Substitutions in a nanobody against an Alteromonadaceae HPt domain

The target is an HPt (histidine phosphotransfer) domain-containing protein from Alteromonadaceae, and the sequence used may be just one domain of it. The site is a mostly helical surface with a short stretch of loop.

Target: MVLDKQEALDRLGGNIDLLKMLVTKFVGDYQAIPQDINQFLAAGNTEEALRYVHSIKGAAANLGMHDLMQSAKVCEDNIRANNSLTDSEISELDNAYQAVVSASQQL

Starting nanobody: QVQLVESGGGLVQAGDSLRLSCAASGRKDKIFFMGWFRQAPGKERERVASIFWDVEFLDYADSVKGRFTISRDNAKRTLYLQMNTLKPEDTAVYYCAAFTFFFYLYWGQGTQVTVSS

A model of the two together, with the target as the first chain:
């Protein structure tokens, strides 16, 4: 599910205004996923790339963004295994993020 | 783990003031959001006042605008809520909440505010 509004609301005590503010901040913080990841990987900074996708995974879990959480988990696992990501893996993560952006406009 | 501890609640008369505190302790994870929430008997929890650290954005529920003031002390990692001109409808358990940089959400255990008419 792209954005489970009810699950996120339940976690936040039913507060829709808080959910809207947090989702807005999340969307703004992660608007440049391919650029950020490629910059970390090009610099050989595997630990920063891992922290970056781990942060996306944690945020997505707390905000009911299950598809994005799963895509971030895949990226996290692949960085741990391979010290890198493919262009396809980065694109799939960004696609999941863009789906969240679209869904957030219905809040 | 970040731990949030509220204090300053109590029983007061209509028209009185109270100041609530919420101290963050434990891990010193970077906090980007803190807020006060309340839950009256038989009602859903509602946001009272909140602050985003990065942009110093302050937001208040309509029912408390002009009466309540949120503020913070960064050195003490403490959030405050000054509640003036209290009304019986302000009676609730008041909770503090915080989001850290990785969007981990923490809640305090609450402090009771009771305003008698």
């Amino acid at each position: 599910m792209v954005l489970d509004k009810q699950e996120a609301l339940d976690r936040l005590g039913g507060n829709i205004d808080l959910l809207k503010m947090l989702v807005t901040k999340f969307v703004g913080d992660y608007q440049a996923i391919p650029q950020d990841i490629n910059q970390f990987l090009a610099a050989g900074n595997t630990e920063e790339a891992l922290r970056y996708v781990h942060s996306i995974k944690g945020a997505a879990a707390n905000l009911g963004m299950h598809d994005l959480m799963q895509s971030a988990k895949v990226c996290e696992d692949n960085i741990r295994a391979n010290n890198s990501l493919t262009d396809s893996e980065i694109s799939e993560l960004d696609n999941a993020y863009q789906a969240v952006v679209s869904a957030s406009q219905q809040l | 783990q970040v731990q949030l501890v509220e204090s300053g609640g109590g029983l007061v008369q209509a028209g009185d003031s109270l100041r609530l505190s919420c101290a963050a302790s434990g891990r010193k994870d970077k906090i980007f959001f803190m807020g006060w929430f309340r839950q009256a008997p038989g009602k859903e929890r509602e946001r009272v006042a909140s602050i985003f650290w990065d942009v110093e954005f302050l937001d208040y529920a309509d029912s408390v605008k002009g009466r309540f003031t949120i503020s913070r002390d960064n050195a003490k990692r403490t959030l405050y809520l000054q509640m003036n001109t209290l009304k019986p409808e302000d009676t609730a358990v008041y909770y503090c909440a915080a989001f850290t940089f990785f969007f981990y959400l923490y809640w305090g255990q609450g402090t009771q505010v009771t305003v008698s008419s």

Numbering runs sequentially along each chain, not by an antibody scheme. All structures and binding effects here come from computation, not measurement. Each mutant is compared with the template, the best design so far. The first template is the starting nanobody, which has no reliably modelled binding position.

p.Tyr104Ala appears inconsequential for predicted binding. It strips an aromatic ring from CDR3, and the binder still finds no settled position. The template stays.

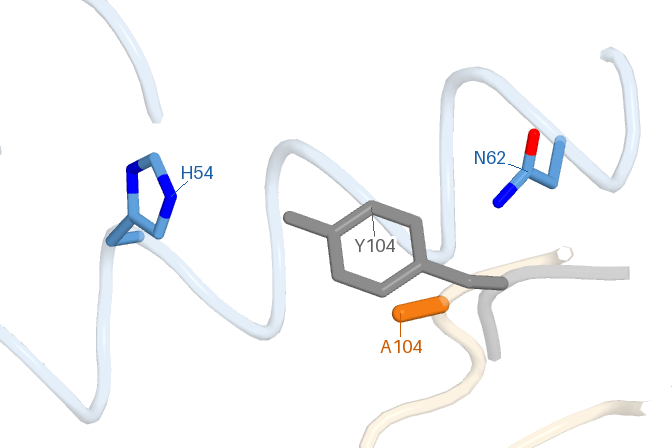
p.Tyr104Ala near target His54 and Asn62, with the old side chain gray, the new one orange and target residues blue. Each close-up shows one of several predicted models, with close polar atoms joined by dashes; only those that persist from model to model count as bonds in the text.

The binder bearing p.Phe33Thr + p.Phe102Ala is predicted to stick to the target worse than the template. CDR1 and CDR3 each lose a ring, and thus hydrophobic surface, but there are no dependable contacts to explain the decline.

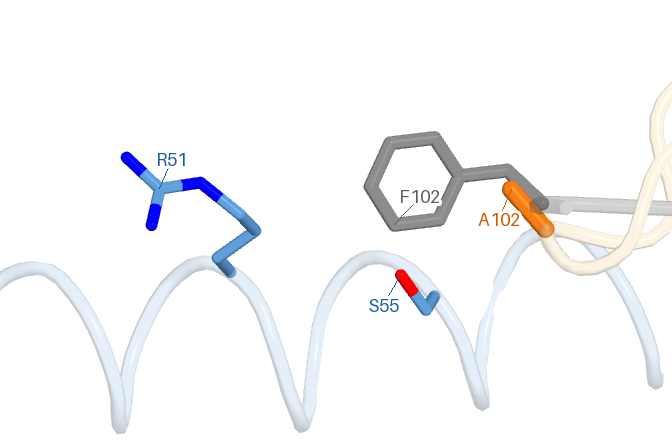
p.Phe102Ala with target Arg51 and Ser55.

The mutant carrying p.Phe32Met + p.Tyr104Trp underperforms the template in modelled binding. CDR1 gains a flexible side chain and CDR3 a larger ring. The placement remains uncertain, so the cause is unclear.

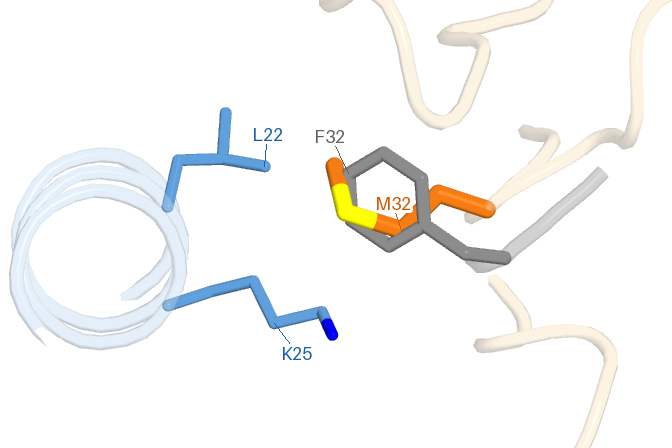
p.Phe32Met with target Leu22 and Lys25.

With p.Phe103Val, the predicted hold on the target loosens. This CDR3 side chain stays hydrophobic but shrinks. Reach or ring shape may matter here, though neither design docks convincingly.

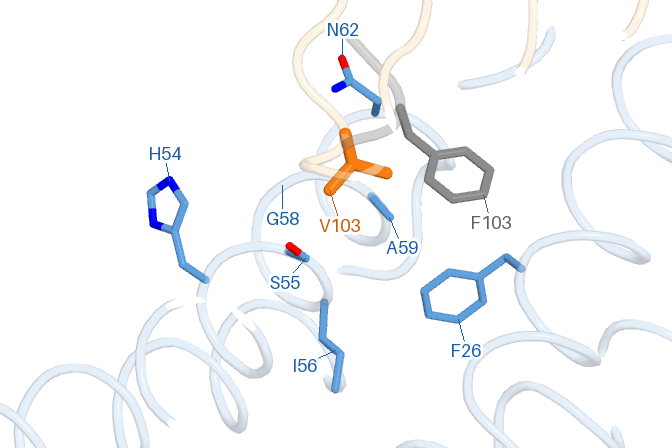
p.Phe103Val with target Phe26, Ser55, Ala59 and Asn62.

For p.Phe99Val, the computed result is a large improvement on the template. The binder now adopts a well-defined position, with Val99 in CDR3 resting against target Leu22. The compact side chain probably lets neighboring Phe102 and Phe103 settle onto the helices where a ring gets in the way. This mutant becomes the template.

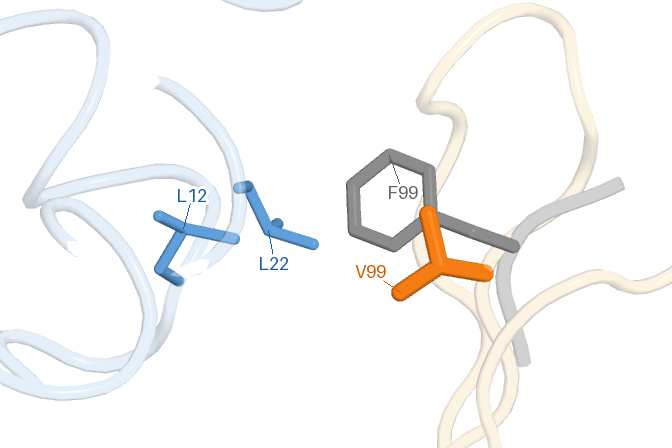
p.Phe99Val with target Leu12 and Leu22.

p.Phe102Gln + p.Leu105Glu appears strongly detrimental to predicted binding. In the template's CDR3, Phe102 lies against target His54, Ser55 and Gly58 and makes a backbone hydrogen bond to Asn62, while Leu105 meets target Leu12 and Leu18. The mutant has no stable placement. Losing the flat ring could be responsible, as could putting a charge beside the leucines.

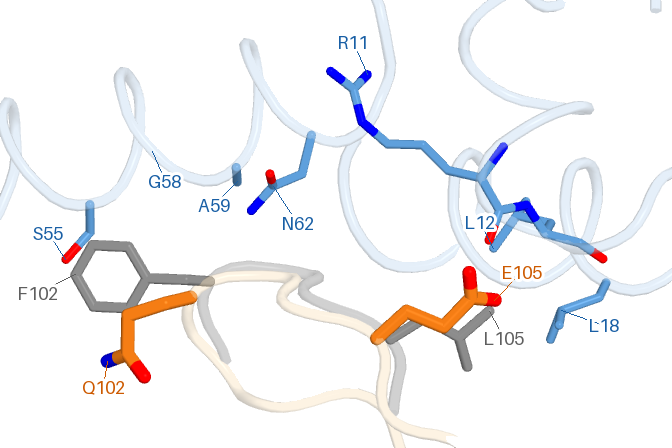
p.Phe102Gln + p.Leu105Glu laid onto the template's pose, with target Leu12, Leu18, Ser55 and Gly58.

The binder bearing p.Tyr104Trp + p.Leu105Phe is expected to stick far worse than the template. In CDR3, Tyr104 sits against target Asn62, whereas Trp104 only grazes it and Gly58. Phe105 keeps contact with target Leu12 but loses Leu18. The added bulk yields less packing, suggesting a poor fit for one or both rings.

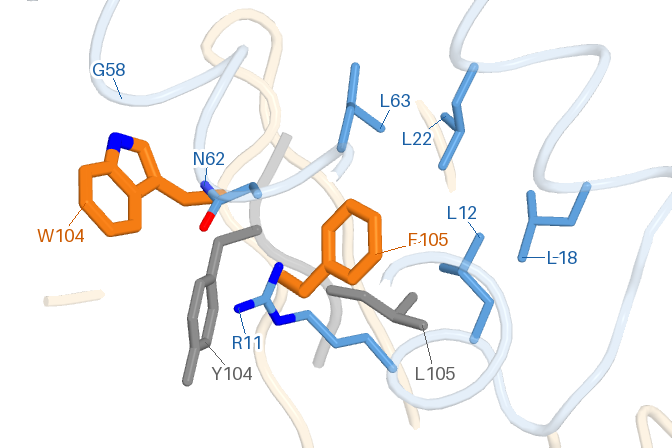
p.Tyr104Trp + p.Leu105Phe with target Leu12, Leu18, Gly58 and Asn62.

The mutant carrying p.Phe103Arg + p.Leu105Ser falls far short of the template in modelled binding. Binder Phe103 nestles among target Leu22, Lys25, Phe26, Ala59 and Leu63, a largely nonpolar pocket. Arginine brings charge to it, plausibly repelling Lys25, while serine offers little to the leucines facing position 105. The binding position is no longer defined.

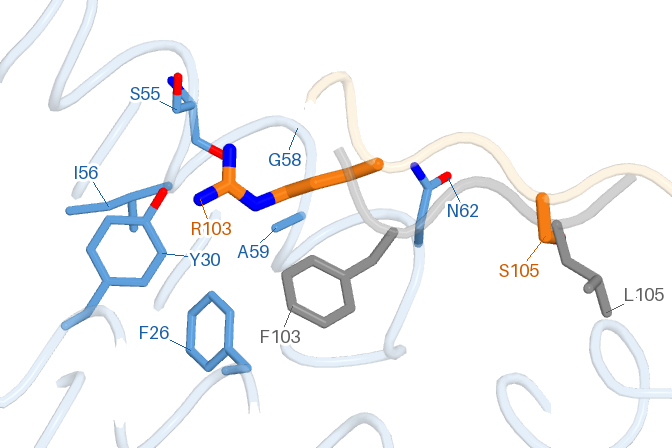
p.Phe103Arg + p.Leu105Ser laid onto the template's pose, with target Phe26, Tyr30, Ala59 and Asn62.

With p.Phe103His + p.Leu105Met, the predicted hold loosens greatly, and again no reliable complex forms. Methionine should still suit target Leu12 and Leu18, whereas histidine offers the Phe103 pocket a smaller, polar ring. Histidine is the likelier cause, although the pair is not separated.

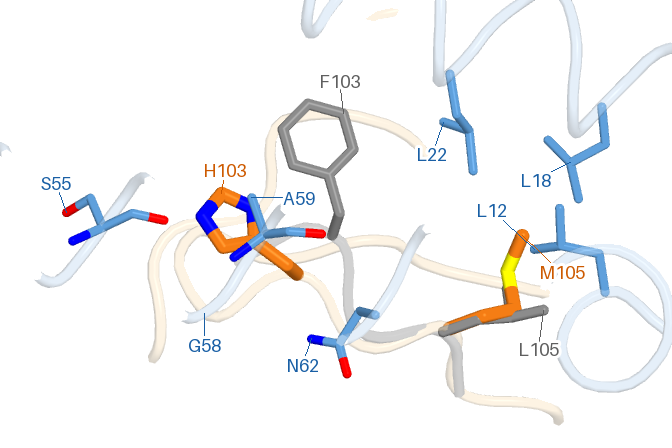
p.Phe103His + p.Leu105Met laid onto the template's pose, with target Leu12, Leu22, Ala59 and Asn62.

For p.Val99Phe + p.Tyr104Leu, the computed result is a large regression from the template. Val99 and Tyr104, which touch target Leu22 and Asn62 respectively, are both replaced, and the defined placement disappears. Every design so far with Phe99 lacks one, so the returning ring may be enough to explain this.

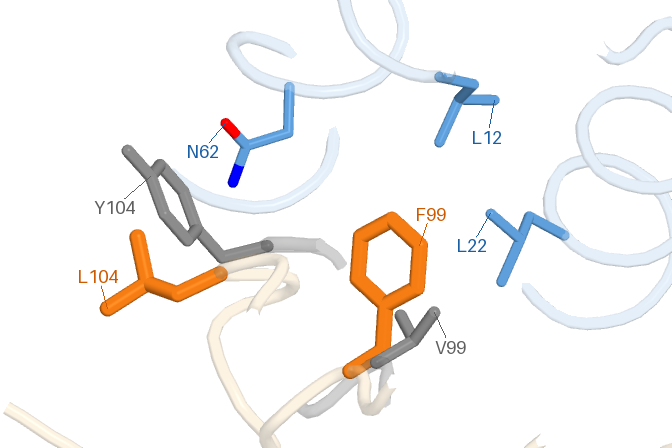
p.Val99Phe + p.Tyr104Leu with target Leu12, Leu22 and Asn62.

p.Phe32Ile + p.Tyr104Ala appears beneficial to predicted binding. In CDR1, Phe32 leans on target Leu22 and Lys25, while Ile32 makes no lasting contact. Ala104 only brushes target Asn62. Elsewhere, framework Arg47 gains a salt bridge with target Asp17, and Phe101 in CDR3 reaches target Ser55. Removing bulk perhaps lets the nanobody reseat. The earlier p.Tyr104Ala mutant lacked a settled position, so it cannot show which substitution helps. Both enter the template.

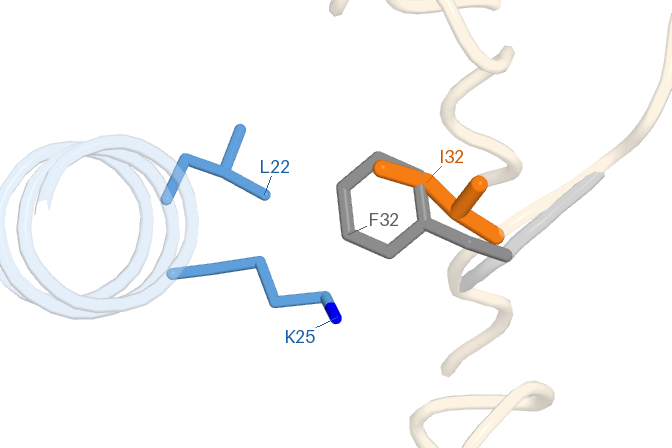
p.Phe32Ile with target Leu22 and Lys25.

The binder bearing p.Phe102Tyr is predicted to stick about as well as the template. Tyr102 keeps the ring against target His54, Ser55 and Gly58, along with the backbone hydrogen bond to Asn62. The hydroxyl seems to add nothing, and the template keeps Phe102.

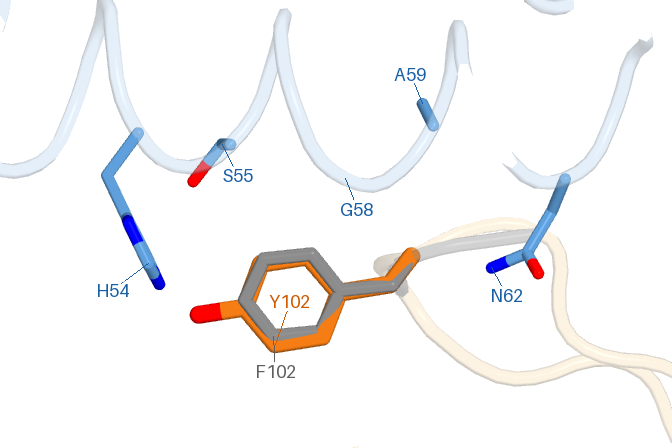
p.Phe102Tyr with target His54, Ser55, Gly58 and Asn62.

The mutant carrying p.Ser50Pro + p.Phe52Asn greatly underperforms the template in modelled binding. In CDR2, Ser50 just grazes target Met21, and Phe52 covers target Met21, Leu22 and Lys25. Neither replacement keeps a steady contact. Binder Phe33 also loses target Leu18, and framework Phe37 and Arg45 both lose target Asn15. Asparagine probably covers this greasy patch poorly, and proline may distort the strand.

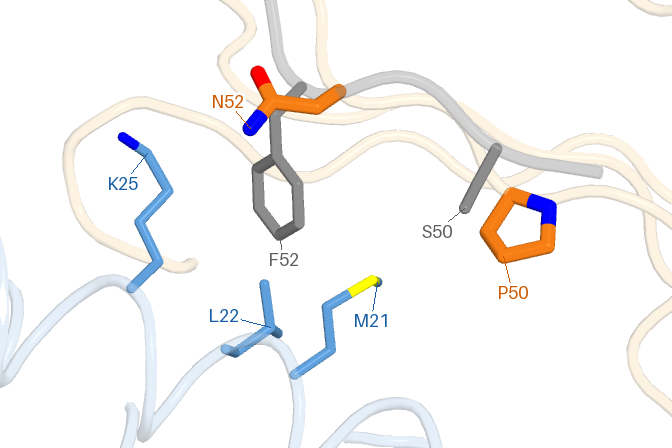
p.Ser50Pro + p.Phe52Asn with target Met21, Leu22 and Lys25.

With p.Val99Pro + p.Leu105Ala, the predicted hold loosens sharply. The template's contacts from Val99 to target Leu22, and from Leu105 to target Leu12 and Leu18, give way to an uncertain placement. Proline may bend the base of CDR3, and alanine removes hydrophobic surface.

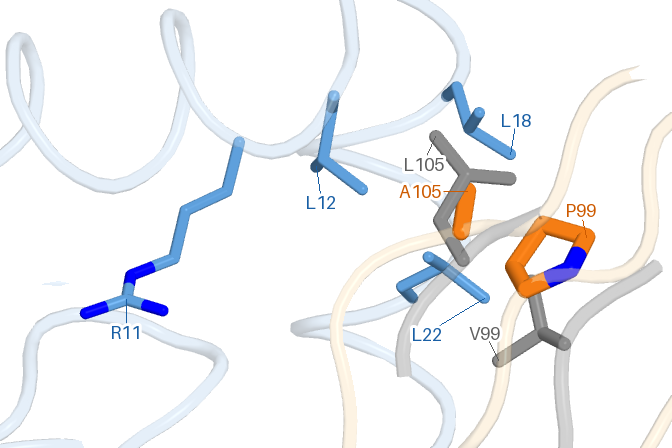
p.Val99Pro + p.Leu105Ala laid onto the template's pose, with target Leu12, Leu18 and Leu22.

For p.Phe52Trp + p.Leu105Ala, the computed result is an improvement on the template. Trp52 presents a broader ring to the same target Met21, Leu22 and Lys25. Ala105 keeps target Leu12 and gives up Leu18. Framework Trp107 now lies against target Leu12 and Gly13 and hydrogen bonds to the Leu12 backbone, possibly because alanine makes room. Neither substitution can be credited alone, but the tolerance of Ala105 points to proline as the main problem in the previous mutant. Both are carried into the template.

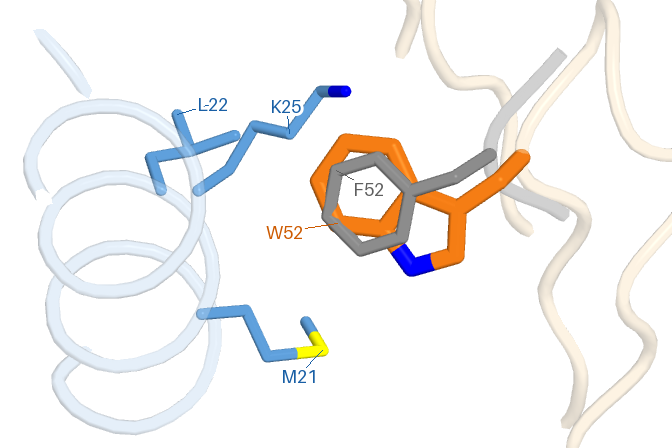
p.Phe52Trp with target Met21, Leu22 and Lys25.

p.Phe33Thr + p.Phe103Ser appears highly detrimental to predicted binding. Phe33 in CDR1 covers target Leu18 and Met21, and Phe103 fills the pocket around target Phe26. Small polar side chains presumably leave both nonpolar surfaces uncovered, and the binder loses its defined position.

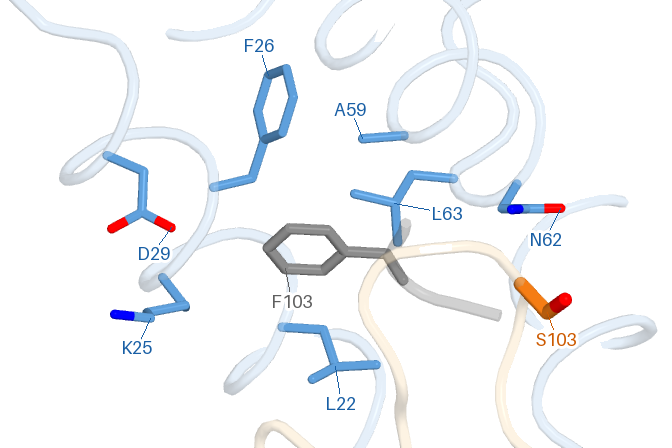
p.Phe103Ser laid onto the template's pose, with target Leu22, Phe26, Ala59 and Leu63.

The binder bearing p.Phe33Val + p.Phe103Trp is expected to stick far worse than the template, and it too has no dependable placement. Hydrophobicity alone seems insufficient: valine may be too short to span target Leu18 and Met21, or tryptophan too large for the pocket. The template stays.

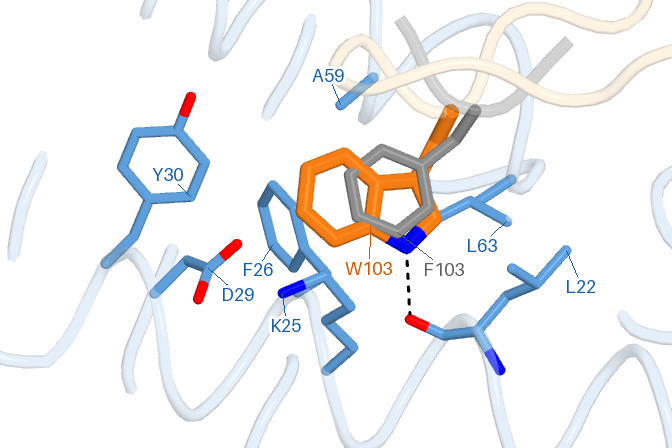
p.Phe103Trp with target Leu22, Phe26, Ala59 and Leu63.

The best design overall carries p.Phe32Ile + p.Phe52Trp + p.Phe99Val + p.Tyr104Ala + p.Leu105Ala. It has a confidently modelled interface and is predicted to bind far better than the start.

Final nanobody: QVQLVESGGGLVQAGDSLRLSCAASGRKDKIIFMGWFRQAPGKERERVASIWWDVEFLDYADSVKGRFTISRDNAKRTLYLQMNTLKPEDTAVYYCAAVTFFFAAYWGQGTQVTVSS

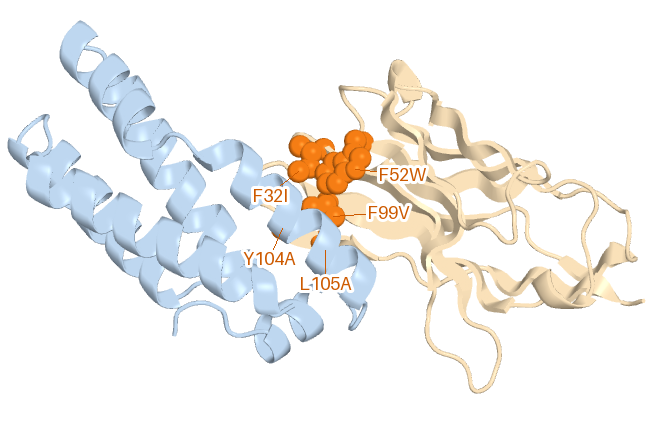
The final complex, with the target pale blue, the binder pale orange and side chains that differ from the start as orange spheres.

The predictions favor a binder that lays aromatic rings on the target's nonpolar patches and keeps nearby side chains compact. Binder Phe103 fills the pocket of target Leu22, Lys25, Phe26, Ala59 and Leu63. Phe or Tyr at 102 suits target His54, Ser55 and Gly58, with Phe101 alongside. Phe33 and Trp52 together cover target Leu18, Met21, Leu22 and Lys25. Valine at 99 gives the clearest single gain, while Ile32, Ala104 and Ala105 are favored as parts of pairs. The framework adds polar anchors: the Arg45 backbone to target Asn15, where Phe37 also rests, Arg47 to target Asp17, and Trp107 to the target Leu12 backbone.

The predictions disfavor Phe at 99, any tested replacement of Phe103, and stripping the rings from 33, 52 or 102. Proline at 50 or 99, added bulk at 104 and 105, and polar residues at 105 also look best avoided, although most of these warnings rest on paired substitutions.